# A nanobody against the protein-export chaperone SecB

Target, SecB from Micrococcaceae: MPKSQPELRELAARVAGSANLLDVRMLKTTVEHRGFPSGEYPMTYTLDIQPSAQFNEERHSLVVTSDFRMDMGEVMGDDRDGDVSEIATLEFTYVALFDTPQGVTFEADELNSFGATTGIFSIYPYAREYVQDMTGRLGLPPLTLDVYRVPASVNVQNNEADS

Starting nanobody, numbered sequentially along the chain: QVQLVESGGGLVQSGDSLRLSCTASGRISEFLAIGWYRQAPGKRRELVADILLFGYLNYADSVKGRFTISRDNTKDTVYLQMNSLKPEDTAVYYCNAERMFTGTEYWGKGTQVTVSS

Predicted starting complex, target first:
Amino acid sequence: MPKSQPELRELAARVAGSANLLDVRMLKTTVEHRGFPSGEYPMTYTLDIQPSAQFNEERHSLVVTSDFRMDMGEVMGDDRDGDVSEIATLEFTYVALFDTPQGVTFEADELNSFGATTGIFSIYPYAREYVQDMTGRLGLPPLTLDVYRVPASVNVQNNEADS
Amino acid sequence: QVQLVESGGGLVQSGDSLRLSCTASGRISEFLAIGWYRQAPGKRRELVADILLFGYLNYADSVKGRFTISRDNTKDTVYLQMNSLKPEDTAVYYCNAERMFTGTEYWGKGTQVTVSS
């Protein structure tokens, strides 16, 4: 059952009220030049973000990992939905480490909602900086990612990680 | 499969120091966390100290200022220096490591620390 944005915010608030961000670091990156733009048409991109949260109650550790995949292209022709010529792919992973107080516990849906909201918000500025830097290294116009907006609804994964 | 082997436990007097070691069969730099738990008879297991991602240190309130955790990545070994030991520190001390992504935990067999009055 998908959760609305207000429901995600409410679930995440229980975690966010207890968590302090300690650090954010990149774990992995892969950059691939797929082609060179003609310069005749606008550049476009897609961005897929897959967060996950890992909490250990006895250790009081909370870790959000976010995998990013960006596919960059040039739209061919006059139609914004036209064919896309592939230019580059960026795949990268950031990790955020949070501290939590002793004695707090969280449910899986609270952790997942935290990862999909506050977790991504904490990581996203690092991703924005990385993309801007990397587009420069690729010889493309620098790209500054817009603000992150939580999707209108998000499926909360079933508790398979608890198995 | 990672094995964790503790050493350094024993019987000491109140106020003494003791150093525990835990050697891993794999690279300790790849764990999300590695450190020490303890369990006294009739009590719940509790975190004593660990080293988290990026070198952040975590200590139980009861041991802060007395215990120091450290590691040597070249030897894949984590240490617990226990100073100013008290009878309340008497417990079996277990080495523990948690893998990133999967959350898999590995446990040593434990080493007994006994602090007499």

All structures and binding effects here are computed estimates that only experiment could confirm.

## CDR2 and the target's strands

The first step is Phe54→Tyr in the binder, and our model suggests that it greatly hinders recognition. Phe54 packs against target Asp23, Arg25, Val95 and Leu97, whereas the tyrosine variant has no reliable modelled position. The site may have no room or partner for the added hydroxyl. The starting nanobody remains the working design.

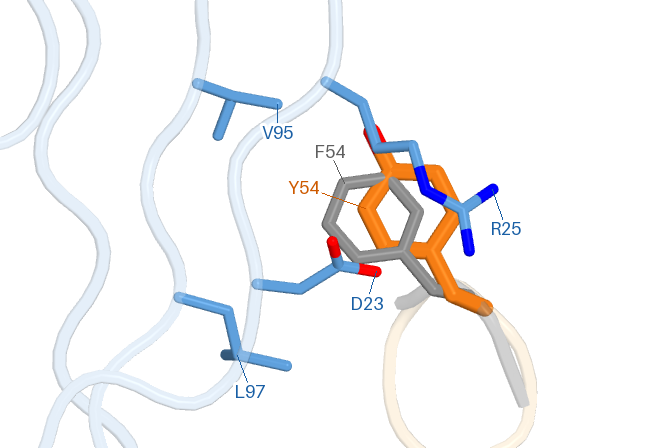
Phe54→Tyr beside target Asp23, Arg25, Val95 and Leu97, with the old side chain gray, the new one orange and the target's residues blue. Only one of the repeated predictions is pictured each time, with dashes for its possible hydrogen bonds; the text goes by what most predictions agree on, which may be fewer bonds.

It would seem that Tyr56→Arg/Met100→Ser leaves predicted affinity far lower. Binder Tyr56 hydrogen-bonds to target Asp23 and the Leu22 backbone while lying against both residues and Leu97. In CDR3, Met100 covers target Leu27 and Val95. The variant cannot be placed with confidence, perhaps because two nonpolar contacts are disturbed at once, though neither replacement can be singled out. Both are dropped.

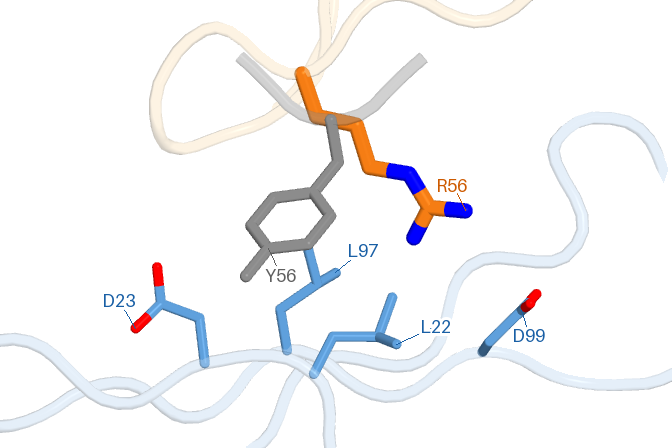
Tyr56→Arg with target Leu22, Asp23, Leu97 and Asp99.

## Around target Arg59

Once Ala33→Gly is made in CDR1, the predicted interaction stays about as strong. The alanine methyl rests on target Arg59, which glycine hardly reaches. Binder Phe54 also loses target Val95, and binder Glu105 loses its salt bridge to Arg59, without evident cost. The working design keeps alanine.

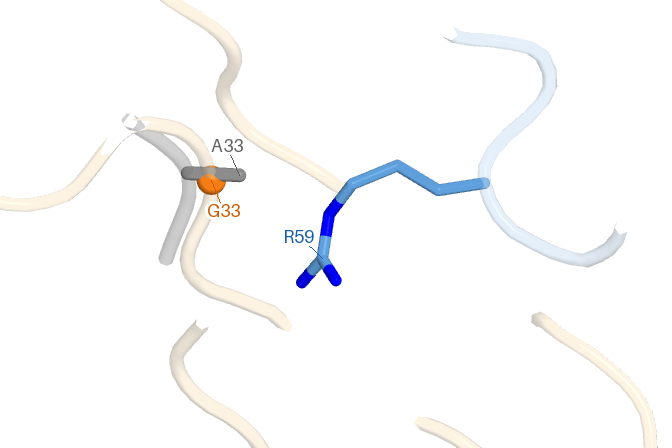
Ala33→Gly beside target Arg59.

With Asn58→Lys in CDR2, the binder is predicted to outperform the working design. Asparagine hydrogen-bonds to the backbone of target Arg59. Lysine keeps that bond, adds one to the His60 backbone and forms a salt bridge with target Asp99. Elsewhere, binder Glu105 gains a hydrogen bond to target Asn56, while binder Tyr56 loses its bond to Asp23. A longer, positive side chain reaching a carboxylate plausibly explains the gain, and Lys58 is carried forward.

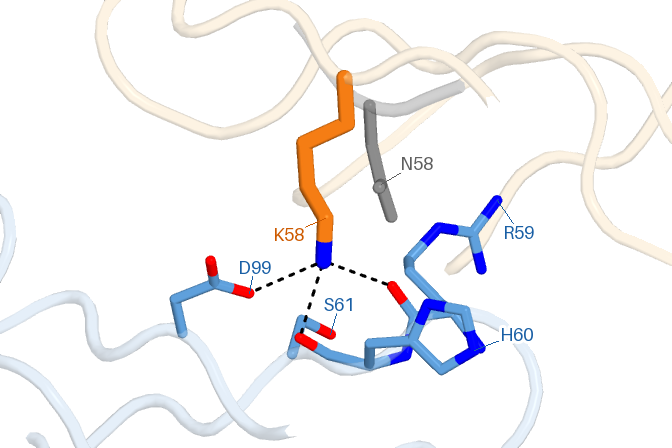
Asn58→Lys with target Arg59, His60, Ser61 and Asp99.

## The surface formed by target Leu27, Val63 and Val95

All told, the Phe54→Leu variant is expected to bind more weakly. Leucine still touches target Asp23 and Arg25 but falls short of Val95 and Leu97. Binder Leu53 also loses its packing on target Val63, and binder Tyr56 on Asp23. Hydrophobicity alone seems insufficient without the reach of the ring, so Phe54 stays.

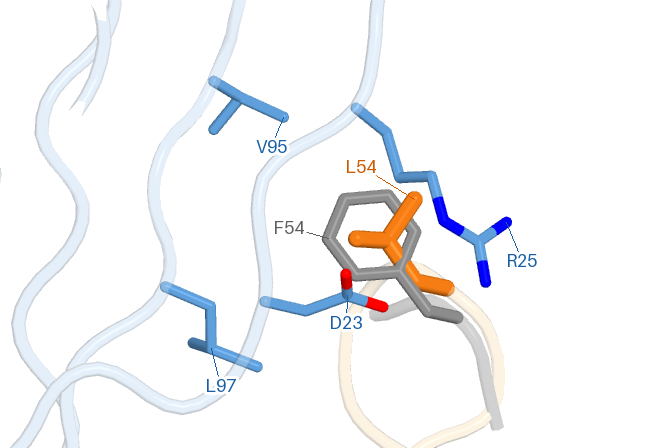
Phe54→Leu with target Asp23, Arg25, Val95 and Leu97.

The binder is next changed by Met100→Glu, and the model predicts impaired binding. Methionine lies on target Leu27 and Val95, while glutamate only grazes Gln54. A carboxylate is costly to strip of water and probably finds no compensation on these hydrocarbon side chains. Met100 is retained.

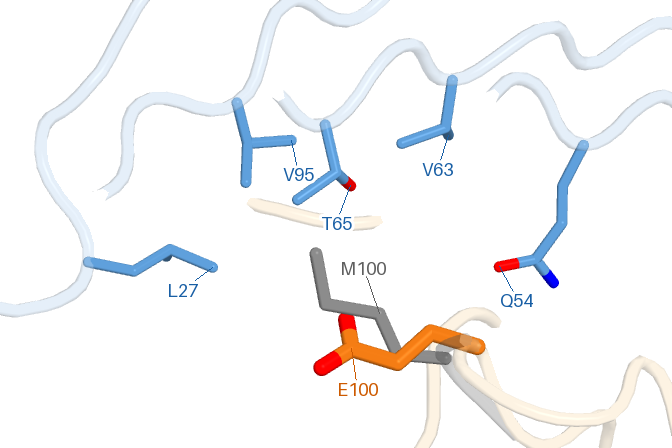
Met100→Glu with target Leu27, Gln54, Val63, Thr65 and Val95.

Our model suggests that Leu32→Gly/Glu98→Arg severely hinders recognition. Leu32 in CDR1 packs on target Val63. Glu98 in CDR3 hydrogen-bonds to target Gln54 and Asn56 and pairs with Arg59. No dependable complex emerges for the variant. Removing a nonpolar side chain and reversing a charge beside Arg59 could each do harm, and this step cannot separate them. Neither is kept.

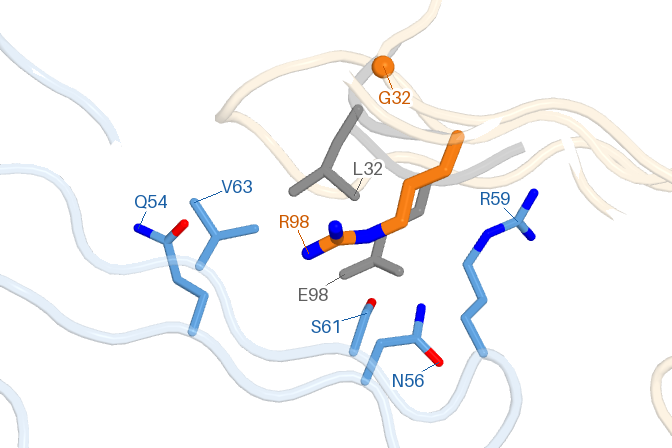
Leu32→Gly/Glu98→Arg with target Gln54, Asn56, Arg59, Ser61 and Val63.

## CDR3 near target Asp67

It would seem that Phe101→Arg leaves predicted affinity higher. Phenylalanine packs on target Leu27 and Thr65. Arginine gives up that packing for a salt bridge with target Asp67, and the backbone hydrogen bond to Gln54 survives. Binder Leu32 now touches Gln54 too, although Glu105 loses its bond to target Asn56. The charge pair appears to be worth more here than the ring, and Arg101 joins the working design.

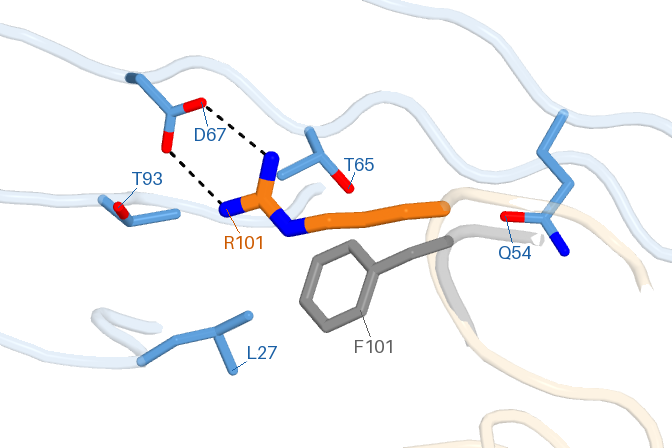
Phe101→Arg with target Leu27, Gln54, Thr65, Asp67 and Thr93.

## CDR1 and neighbouring CDR2

Once Ile34→Ser is made in CDR1, the modelled interaction is essentially preserved. Both side chains have only marginal contact with target Arg59, which may explain why so different a residue matters so little. Binder Leu32 loses its contact with target Gln54. The working design is unchanged.

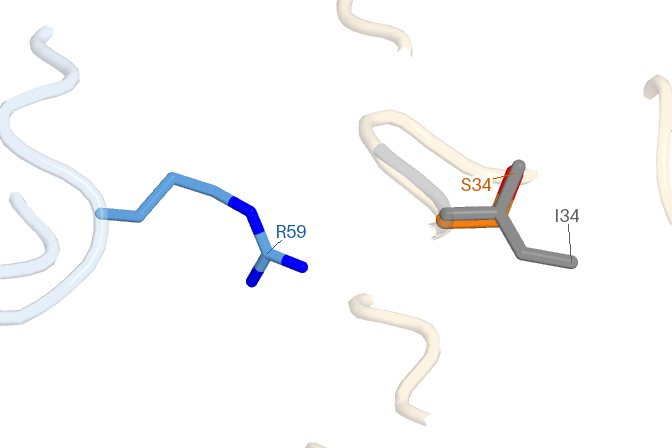
Ile34→Ser near target Arg59.

Phe54→Leu, now made with Arg101 present, is predicted to underperform the working design. Leucine again keeps target Asp23 and Arg25 and loses Val95 and Leu97. This time binder Leu53 moves from target Val63 onto Leu27 and Val95, but that apparently cannot make up for the missing ring. Phenylalanine remains.

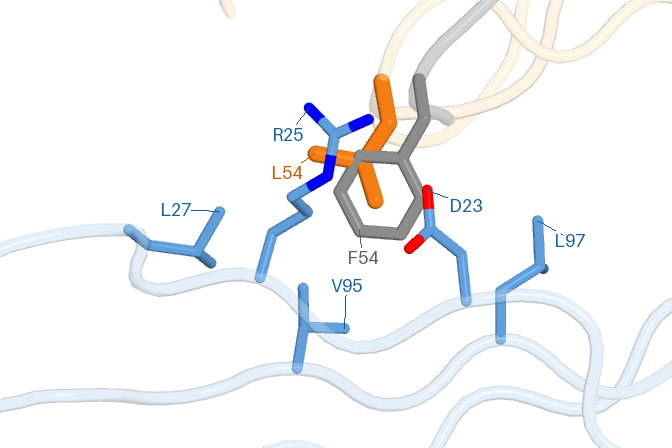
Phe54→Leu with target Asp23, Arg25, Leu27, Val95 and Leu97.

All told, the Ala33→Gly/Ile34→Ser variant is expected to bind more strongly. Alanine's packing on target Arg59 disappears, and both new residues scarcely meet it. The only added contact is the restored hydrogen bond from binder Glu105 to target Asn56. Each replacement was neutral alone, the glycine in an earlier working design, and the contacts do not readily explain their joint benefit. Smaller residues may let the loops settle differently. Both are carried forward.

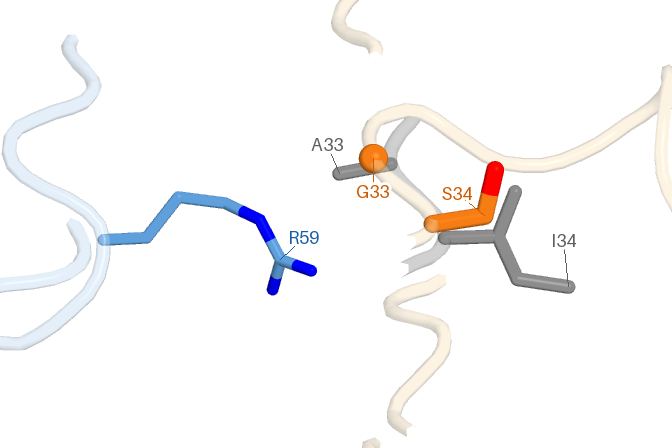
Ala33→Gly/Ile34→Ser near target Arg59.

## From target Val95 to Arg59

The binder is changed by Ser34→Asn/Met100→Phe, and weaker binding is predicted. Asparagine stays as peripheral to target Arg59 as serine. Phenylalanine keeps methionine's contacts with target Leu27 and Val95 and adds Thr65, so lost contacts do not account for the result. The rigid ring may fit less well, or asparagine may undo the CDR1 benefit. The pair is set aside.

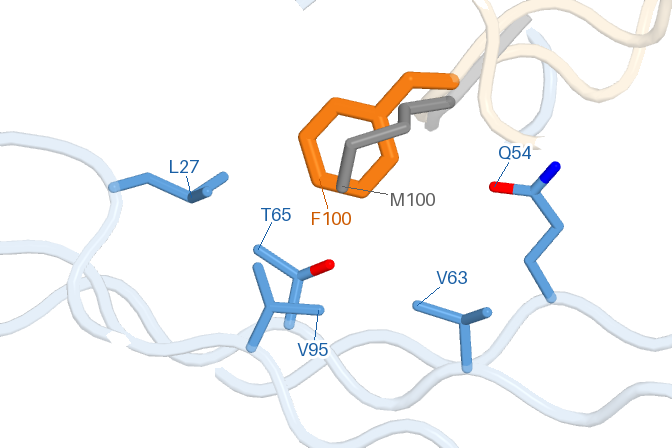
Met100→Phe with target Leu27, Gln54, Val63, Thr65 and Val95.

Our model suggests that Asn96→Lys/Gly103→Phe in CDR3 strongly hinders recognition. Asn96 hydrogen-bonds to target Arg59. Lysine instead bonds to target Asn56 and pairs with Glu58, but brings its positive charge close to Arg59. Phe103 packs on target Gln54, which glycine only brushes. Binder Tyr56 regains its bond to Asp23, while binder Leu47 loses contact with Arg59 and Met100 with Val95. Repulsion is a plausible cause, although the bulky ring may also distort the loop. Both replacements are discarded.

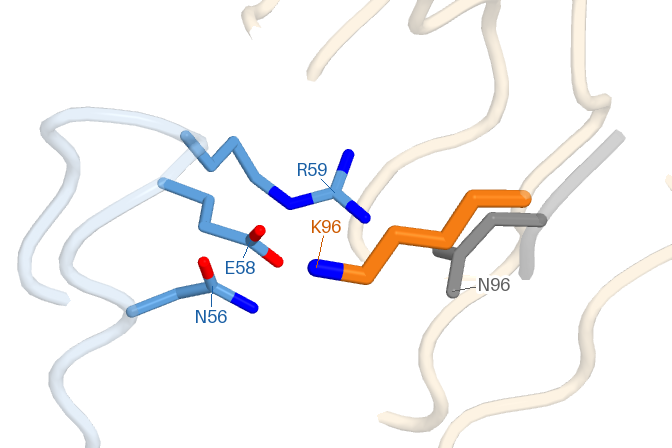
Asn96→Lys with target Asn56, Glu58 and Arg59.

It would seem that Phe54→Arg leaves predicted affinity much lower. Of the ring's partners on the target, arginine retains only Arg25 and forms no salt bridge with Asp23. Binder Leu53 leaves target Val63 for Val95 and Leu97 without rescuing the design. Together with the tyrosine and leucine results, this suggests a site suited to a plain, nonpolar aromatic ring. Phe54 is kept.

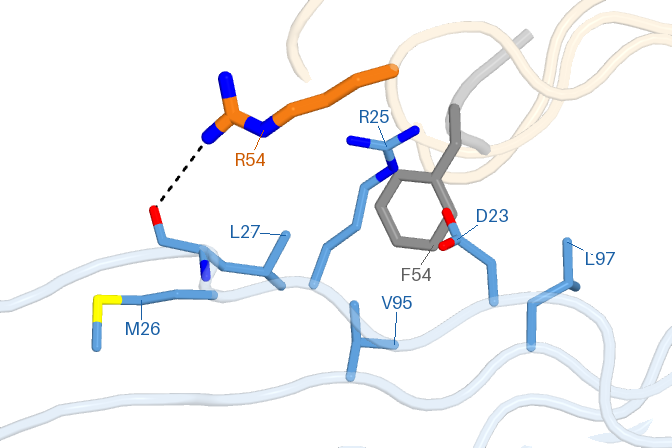
Phe54→Arg with target Asp23, Arg25, Met26, Leu27, Val95 and Leu97.

Once Glu105→Gln is made in CDR3, the computed interaction is about as strong as before. Glutamate hydrogen-bonds to target Asn56 and pairs with Arg59, whereas glutamine makes little contact with either. The bridge may be dispensable because binder Asp50 and Glu98 also pair with Arg59. The working design keeps Glu105.

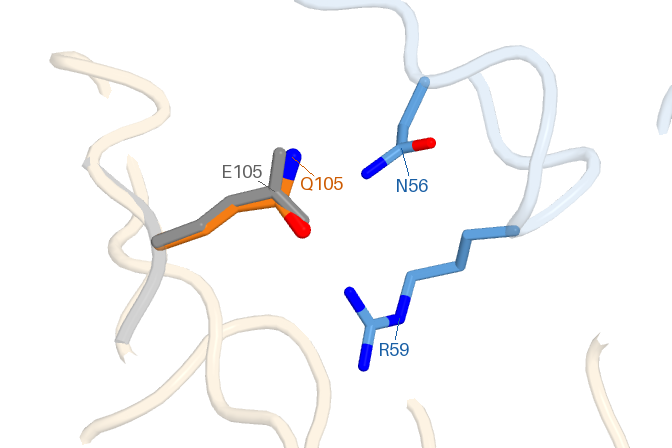
Glu105→Gln with target Asn56 and Arg59.

## What SecB asks of a binder

The best design carries Ala33→Gly/Ile34→Ser/Asn58→Lys/Phe101→Arg. Its interface is modelled with confidence, and it is predicted to bind far better than the starting nanobody.

Final sequence: QVQLVESGGGLVQSGDSLRLSCTASGRISEFLGSGWYRQAPGKRRELVADILLFGYLKYADSVKGRFTISRDNTKDTVYLQMNSLKPEDTAVYYCNAERMRTGTEYWGKGTQVTVSS

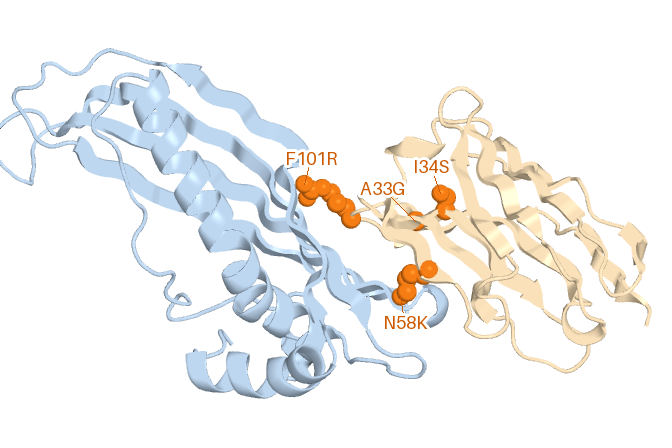
The whole final complex, with the target pale blue, the binder pale orange and the side chains at the replaced positions 33, 34, 58 and 101 as orange spheres.

The predictions favor nonpolar cover for the target's strands, supplied by binder Phe54 over Val95 and Leu97, and by Met100 over Leu27 and Val95. Binder Leu32 and Tyr56 extend this cover, though they were replaced only in pairs. Long, positive side chains are favored at binder positions 58 and 101, where they reach target Asp99 and Asp67.

Target Arg59 is held by binder Asp50, Asn96 and Glu98, so acidic or neutral polar partners appear to suit it, while the charge on Glu105 seems optional. Small residues at binder positions 33 and 34 are favored together. The predictions argue against tyrosine, leucine or arginine at binder position 54, against an acid at 100 and, more tentatively, against positive charge at 96 or 98 beside target Arg59.